# Substitutions in a minibinder against Bradyrhizobium Bsr6520

An arginine flanked by hydrophobic side chains marked the site on Bsr6520, a Bradyrhizobium protein, that a 94-residue minibinder covered with its third and fourth helices. All structures and changes in binding were computed, and none was measured experimentally.

Target sequence: MKSPVVKRSIVVAGHKTSVSLEEAFWNGMKEISGLRNMTLSELVGEIDGNRQQGNLSSAIRLFVLDYFKSRAMAVQPDKVPAQ

Starting binder: NLVKRLKNLVGSKSFLYNVRRIAKRLIKKYPGSPIATLAKLALATANTMLSILEAYESGEADEEHDEEFSELVKQMIEVAPLLKEVDKVLKAAQ

Folding the sequences together gives this model.
Amino acid sequence: MKSPVVKRSIVVAGHKTSVSLEEAFWNGMKEISGLRNMTLSELVGEIDGNRQQGNLSSAIRLFVLDYFKSRAMAVQPDKVPAQ
Amino acid sequence: NLVKRLKNLVGSKSFLYNVRRIAKRLIKKYPGSPIATLAKLALATANTMLSILEAYESGEADEEHDEEFSELVKQMIEVAPLLKEVDKVLKAAQ
Repeated sequence: MKSPVVKRSIVVAGHKTSVSLEEAFWNGMKEISGLRNMTLSELVGEIDGNRQQGNLSSAIRLFVLDYFKSRAMAVQPDKVPAQ
Repeated sequence: NLVKRLKNLVGSKSFLYNVRRIAKRLIKKYPGSPIATLAKLALATANTMLSILEAYESGEADEEHDEEFSELVKQMIEVAPLLKEVDKVLKAAQ
């Protein structure tokens, strides 16, 4: 596998922006945008507008990781086997 | 110095293969859960990091790979402790 990263063009605030993410991260973005009832472009625009550091792809990866980290911590996997 | 050692550890093939192994186990154990989703993200990160390491070994790496790898190291530092914690719980339950 030469590169597991998928490059896509996203329209952000009326401009095409190139974003490179792994398929799992694209799927995570799709899930979050669906839950928030917004388009992928709108979610990317929100992340870009709140970005304080790094490039856009990096900001998106951290956002997705943070989202699912928070949800995983709420489940507390160490308690599941005790049932 | 310590930060440099952590970055070198997280960016090693040995560490990345271990993350992949743990992630695959968690995906199988907790399908459809936020834990499995987090593990899929960690697996994808590790696979991308391994792909870049192969590009370095073959002499095909460029500046874009350097920047991407640096960012992936940051991500792995965030996610690896969570995967190791869950794996520890699974081993204790055996």

Each mutant was made from the best binder so far, the incumbent, and compared with it. All substituted residues belonged to the binder.

## 1. L82K

Leu82, on helix 4, rested against target Lys69. Lysine left predicted binding essentially unchanged and was not kept. It touched target Met73 instead, while binder Val89 reached target Pro77, suggesting that this region could rearrange around a charge.

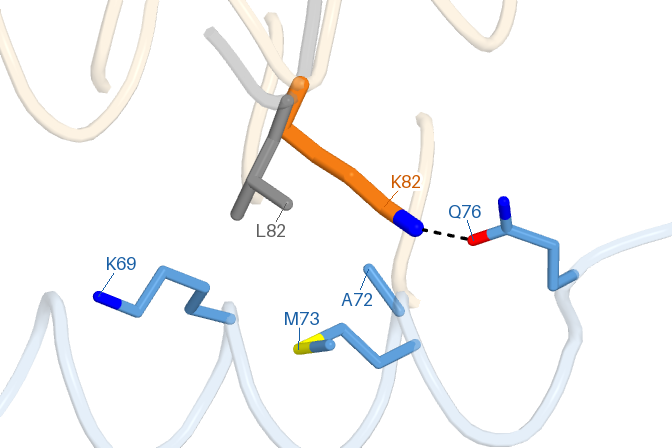
L82K near target Lys69 and Met73, with the old side chain gray, the new one orange and target residues blue. Each close-up shows one of several predicted models, with close polar atoms joined by dashes; only those that persist from model to model count as bonds in the text.

## 2. L82E+D87S

Leu82 lay against target Lys69, whereas Asp87 had no persistent partner. The modelled interface held level, and the incumbent stayed. Glu82 touched target Lys69 without forming a salt bridge, and binder Glu68 lost its bridge to target Arg61.

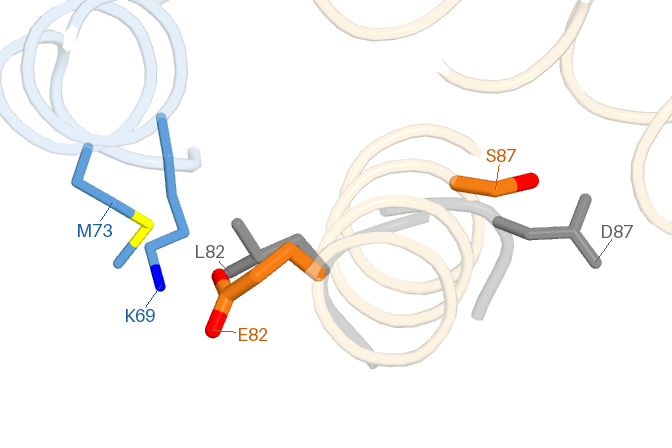
L82E+D87S with target Lys69 and Met73.

## 3. L38E+L41E

On helix 3, Leu38 touched target Lys69, and Leu41 sat among target Ala24, Phe25, Val64, Leu65 and Phe68. The pair was predicted to weaken binding severely and was discarded. The binder could no longer be placed reliably. Burying a carboxylate in that hydrophobic pocket was probably costly, although neither substitution was tested alone.

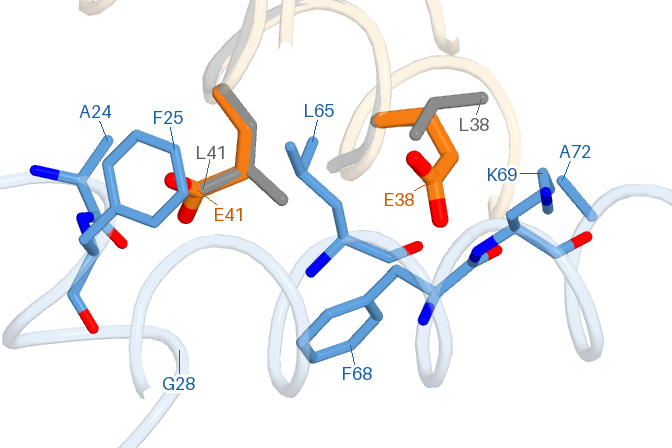
L38E+L41E laid onto the earlier pose, with target Phe25, Leu65, Phe68 and Lys69.

## 4. I35H+L41R

Ile35 contacted target Pro77, and Leu41 filled the hydrophobic pocket. The modelled interface deteriorated sharply, leaving no dependable pose, and the mutant was dropped. Together with mutant 3, this suggested that the pocket rejected either charge, though His35 may have contributed.

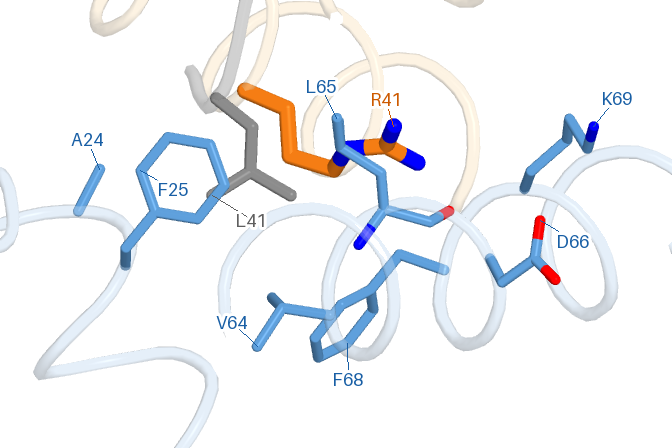
L41R laid onto the earlier pose, with target Phe25, Val64, Leu65 and Phe68.

## 5. A36G

Ala36, on helix 3, made no lasting contact with the target. Glycine was predicted to strengthen binding, and this mutant became the incumbent. Gly36 also lacked a partner, but binder Leu38 gained contact with target Phe68. A more flexible backbone may have let the helix settle against the target.

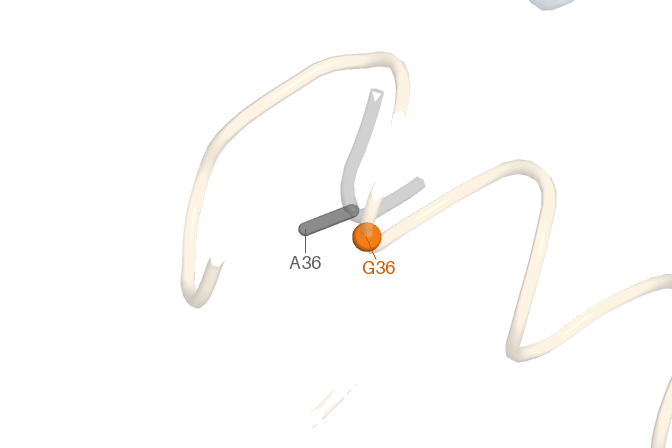
A36G, with no target residue near enough to draw.

## 6. K4N+E54K

Lys4, on helix 1, had no regular partner, while Glu54, on helix 3, lay against target Met1. Predicted binding hardly moved, and neither substitution was retained. Asn4 remained unengaged and Lys54 only grazed that methionine, so the charge at position 54 seemed unimportant.

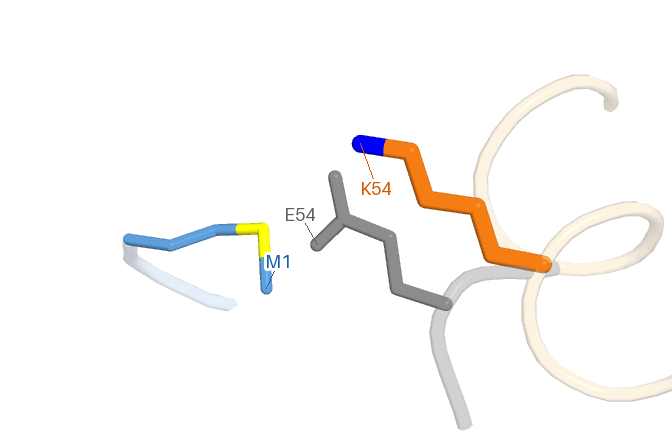
E54K beside target Met1.

## 7. E54D

This substitution shortened Glu54, the neighbour of target Met1, while preserving its charge. The modelled interface was comparable, and the incumbent stood. Asp54 no longer held the contact, which had apparently contributed little.

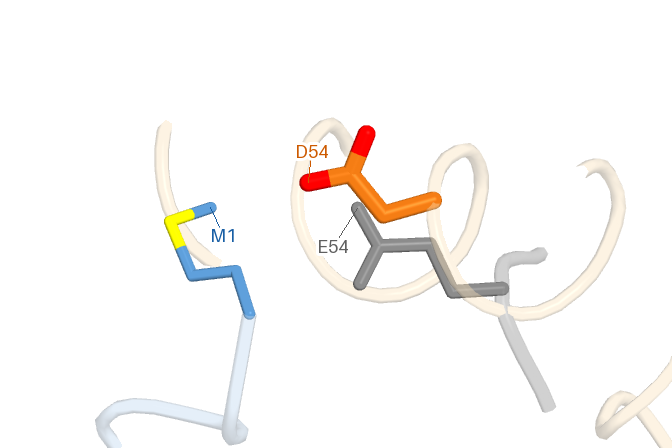
E54D beside target Met1.

## 8. L53F+Q75E

Leu53, on helix 3, had no stable target contact, and Gln75, on helix 4, lay across target Arg61 and Leu65. The modelled interface improved, and both substitutions were carried forward. Glu75 kept those contacts and formed a salt bridge to target Arg61, while binder Glu68 lost its own. The new charge pairing was a plausible cause, but an indirect effect of Phe53, which had no partner, could not be excluded.

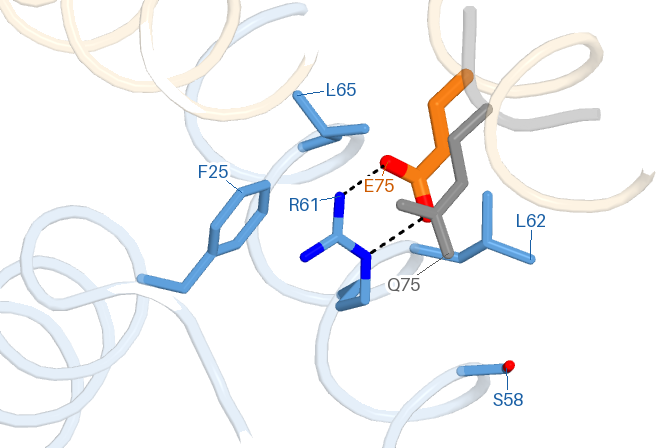
Q75E with target Ser58, Arg61 and Leu65.

## 9. N1S+L72I

Asn1 was unengaged at the amino terminus, and Leu72, on helix 4, brushed target Arg61. The pair was predicted to strengthen binding greatly and gave the new incumbent. Ser1 stayed unengaged, and Ile72 only skimmed target Met1, Val5 and Arg61, but the binder shifted. Its Glu71 and Glu75 gained hydrogen bonds to target Asn55, and its Ile35 met target Gln76. Meanwhile, binder Glu75, Glu78 and Leu82 lost contacts with target Leu65, Lys69 and Met73, respectively. The β-branched isoleucine may have favored this seating, although its effect was not isolated.

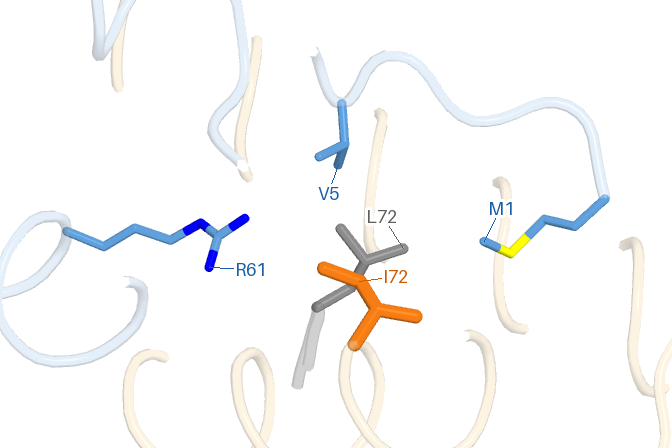
L72I with target Met1, Val5 and Arg61, the old binder laid onto the new pose.

## 10. V89W+A93L

Near the end of helix 4, Val89 contacted target Lys69 and Met73, and Ala93 grazed target Gln76. No appreciable change in binding was predicted, so the incumbent remained. Trp89 spread over target Ala72, Met73, Val80 and Pro81, and Leu93 met target Gln76 and Lys79. These gains were perhaps offset as binder Leu82 and Val86 left target Lys69.

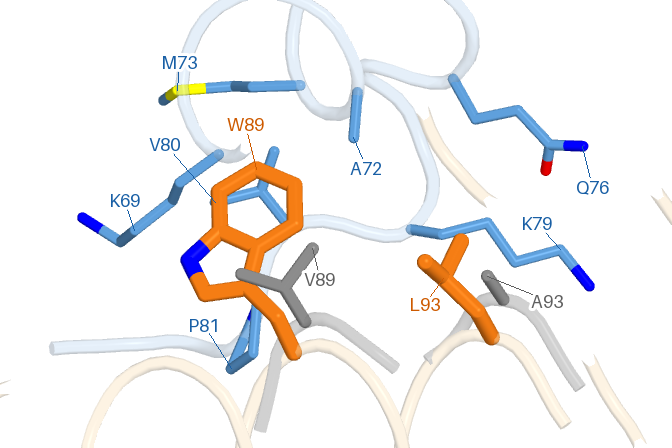
V89W+A93L with target Met73, Gln76, Lys79 and Pro81.

## 11. L38M+A92M

Leu38 rested on target Phe68 and Lys69, and Ala92 on target Lys79 and Pro81. The modelled interface fared about the same, and the pair was not adopted. Met38 additionally reached target Ala72, Met92 kept only target Lys79, and binder Glu85 lost its salt bridge to target Lys69. Flexible, nonpolar methionine appeared acceptable at both positions.

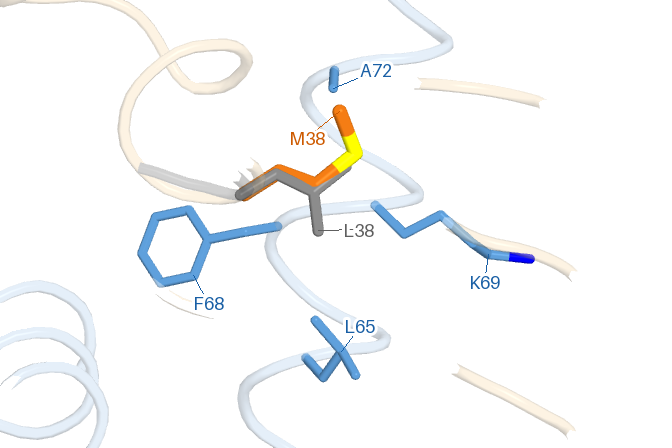
L38M with target Phe68, Lys69 and Ala72.

## 12. A93Q

Ala93 made only glancing contact with target Gln76. Glutamine was predicted to weaken binding markedly and was rejected. Gln93 found no lasting partner, and binder Ile35 parted from target Gln76. These small changes did not explain so large a loss.

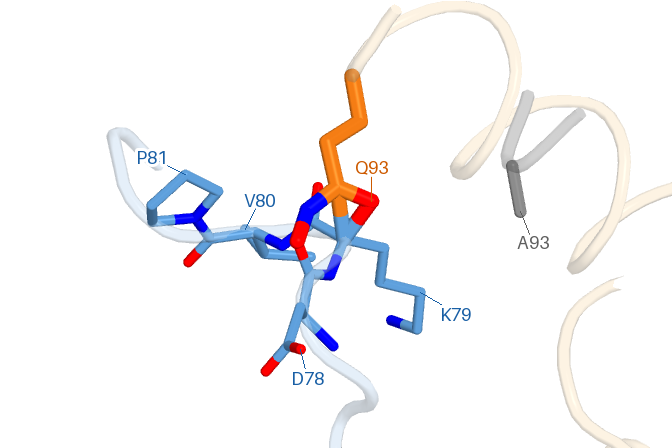
A93Q with target Lys79, Val80 and Pro81, the old binder laid onto the new pose.

## 13. A44R+A93L

Ala44, on helix 3, sat against target Glu22, while Ala93 brushed target Gln76. The modelled interface deteriorated drastically, and the incumbent was retained. No reliable pose emerged. Because Leu93 had been tolerated in mutant 10, Arg44 was the likelier cause, perhaps being too bulky despite the opposite charge nearby.

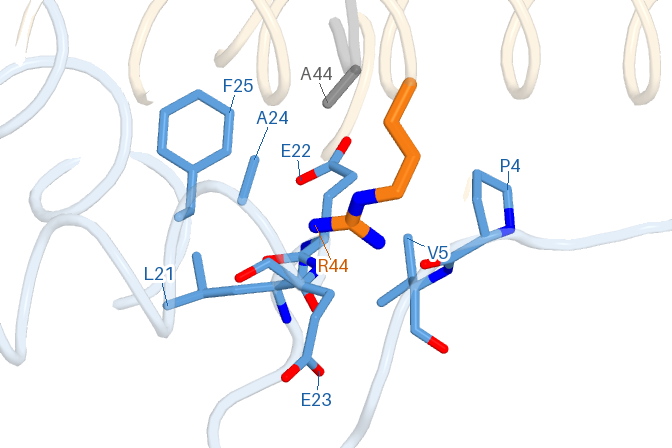
A44R laid onto the earlier pose, with target Val5, Glu22 and Phe25.

## 14. F53L+E75Q

This pair reversed mutant 8. Phe53 had no partner, whereas Glu75 hydrogen-bonded to target Asn55 and paired with target Arg61. Predicted binding weakened greatly, and the reversal was discarded. Gln75 lay against target Arg61 and Leu65 without either polar interaction, the pose moved, and binder Glu71 also lost target Asn55. The carboxylate probably anchored the incumbent's pose, though position 53 again changed alongside it.

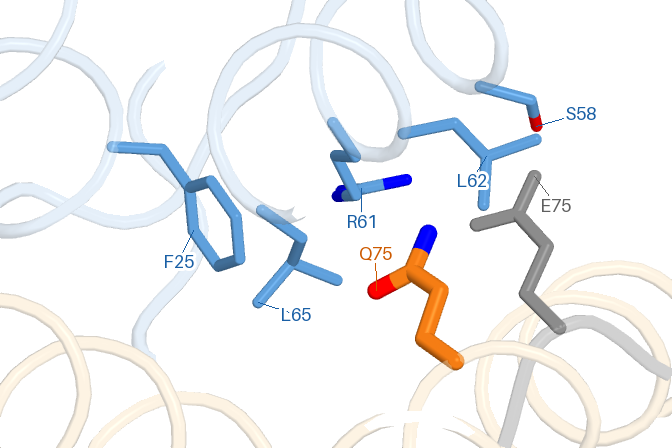
E75Q with target Arg61 and Leu65, the old binder laid onto the new pose.

## 15. E85R

Glu85, on helix 4, formed a salt bridge with target Lys69. With arginine, the modelled interface deteriorated steeply, so glutamate stayed. Arg85 found no partner, and the binder shifted, pairing its Glu78 with target Lys69 and losing the hydrogen bonds to target Asn55. Since mutant 11 had lost the bridge at little cost, repulsion from the lysine was a likelier explanation than the missing bridge alone.

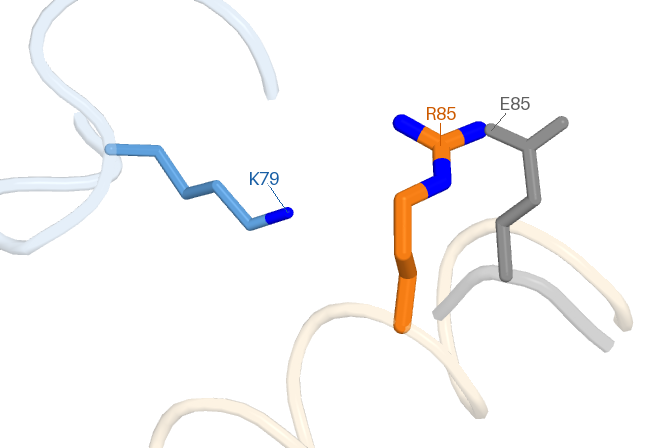
E85R with target Lys79, the old binder laid onto the new pose.

## 16. E78T+K88V

On helix 4, Glu78 hydrogen-bonded to target Ser58, and Lys88 skimmed target Pro81. The pair was predicted to be roughly neutral for binding and was not kept. Thr78 touched target Ser58 and Leu62, Val88 settled on target Pro81, and binder Val79 reached target Arg61. This added packing may have compensated for the lost hydrogen bond.

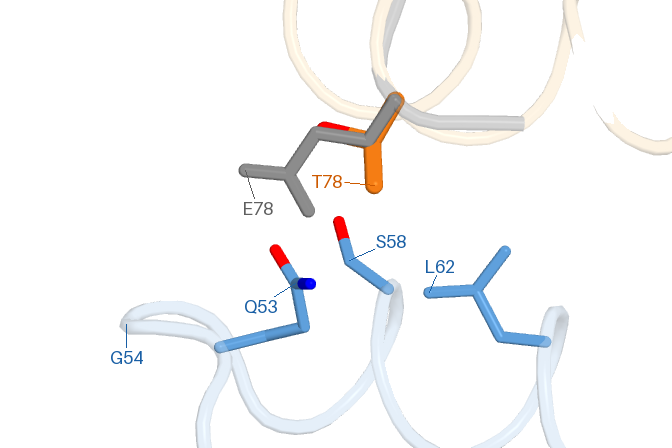
E78T with target Ser58 and Leu62.

## 17. E75H+A92V

Glu75 engaged target Asn55 and Arg61, and Ala92 lay against target Lys79 and Pro81. Binding was predicted to weaken substantially, and the incumbent stood. In a displaced pose, His75 touched target Leu62 and Leu65, Val92 had no partner, and binder Glu71 lost target Asn55. The resemblance to mutant 14 pointed to the missing carboxylate, although Val92 could have shared responsibility.

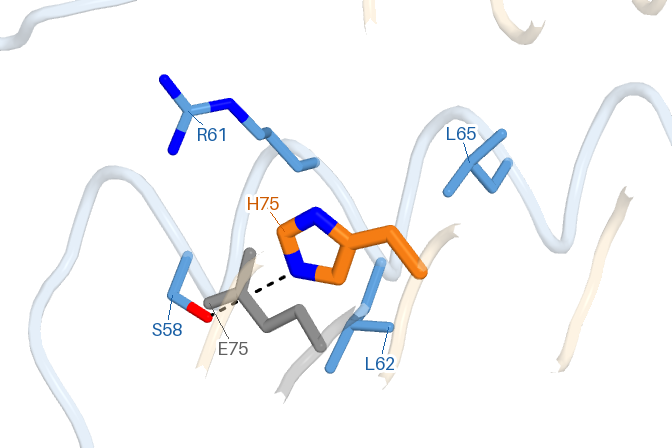
E75H with target Arg61, Leu62 and Leu65, the old binder laid onto the new pose.

## The final design and the target's preferences

Mutant 9 was the best design overall. It carried N1S+A36G+L53F+L72I+Q75E, had a confidently modelled interface, and was predicted to bind far better than the starting binder.

Final binder: SLVKRLKNLVGSKSFLYNVRRIAKRLIKKYPGSPIGTLAKLALATANTMLSIFEAYESGEADEEHDEEFSEIVKEMIEVAPLLKEVDKVLKAAQ

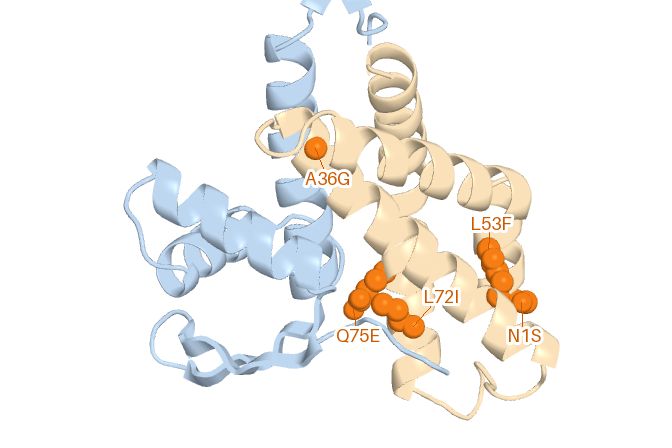
The final complex, with the target pale blue, the binder pale orange and side chains that differ from the start as orange spheres.

The predictions favored a hydrophobic centre on binder helix 3, with Leu41 in the pocket around target Phe25, Leu65 and Phe68, and leucine or methionine at position 38. Small residues suited the neighbouring positions, namely glycine at 36 and probably alanine at 44.

On helix 4, they favored acidic side chains: Glu75 for target Arg61 and Asn55, Glu71 for target Asn55, and Glu85 for target Lys69. Binder Ile72 accompanied the preferred pose, although it was tested only together with Ser1. Binder positions 54, 78, 82, 88 and 89 tolerated the replacements tried, with no predicted gain.

The predictions argued against arginine at binder position 85 and glutamine at 93. On the less direct evidence of paired substitutions, they also argued against charge at 41, bulk at 44 and loss of the carboxylate at 75.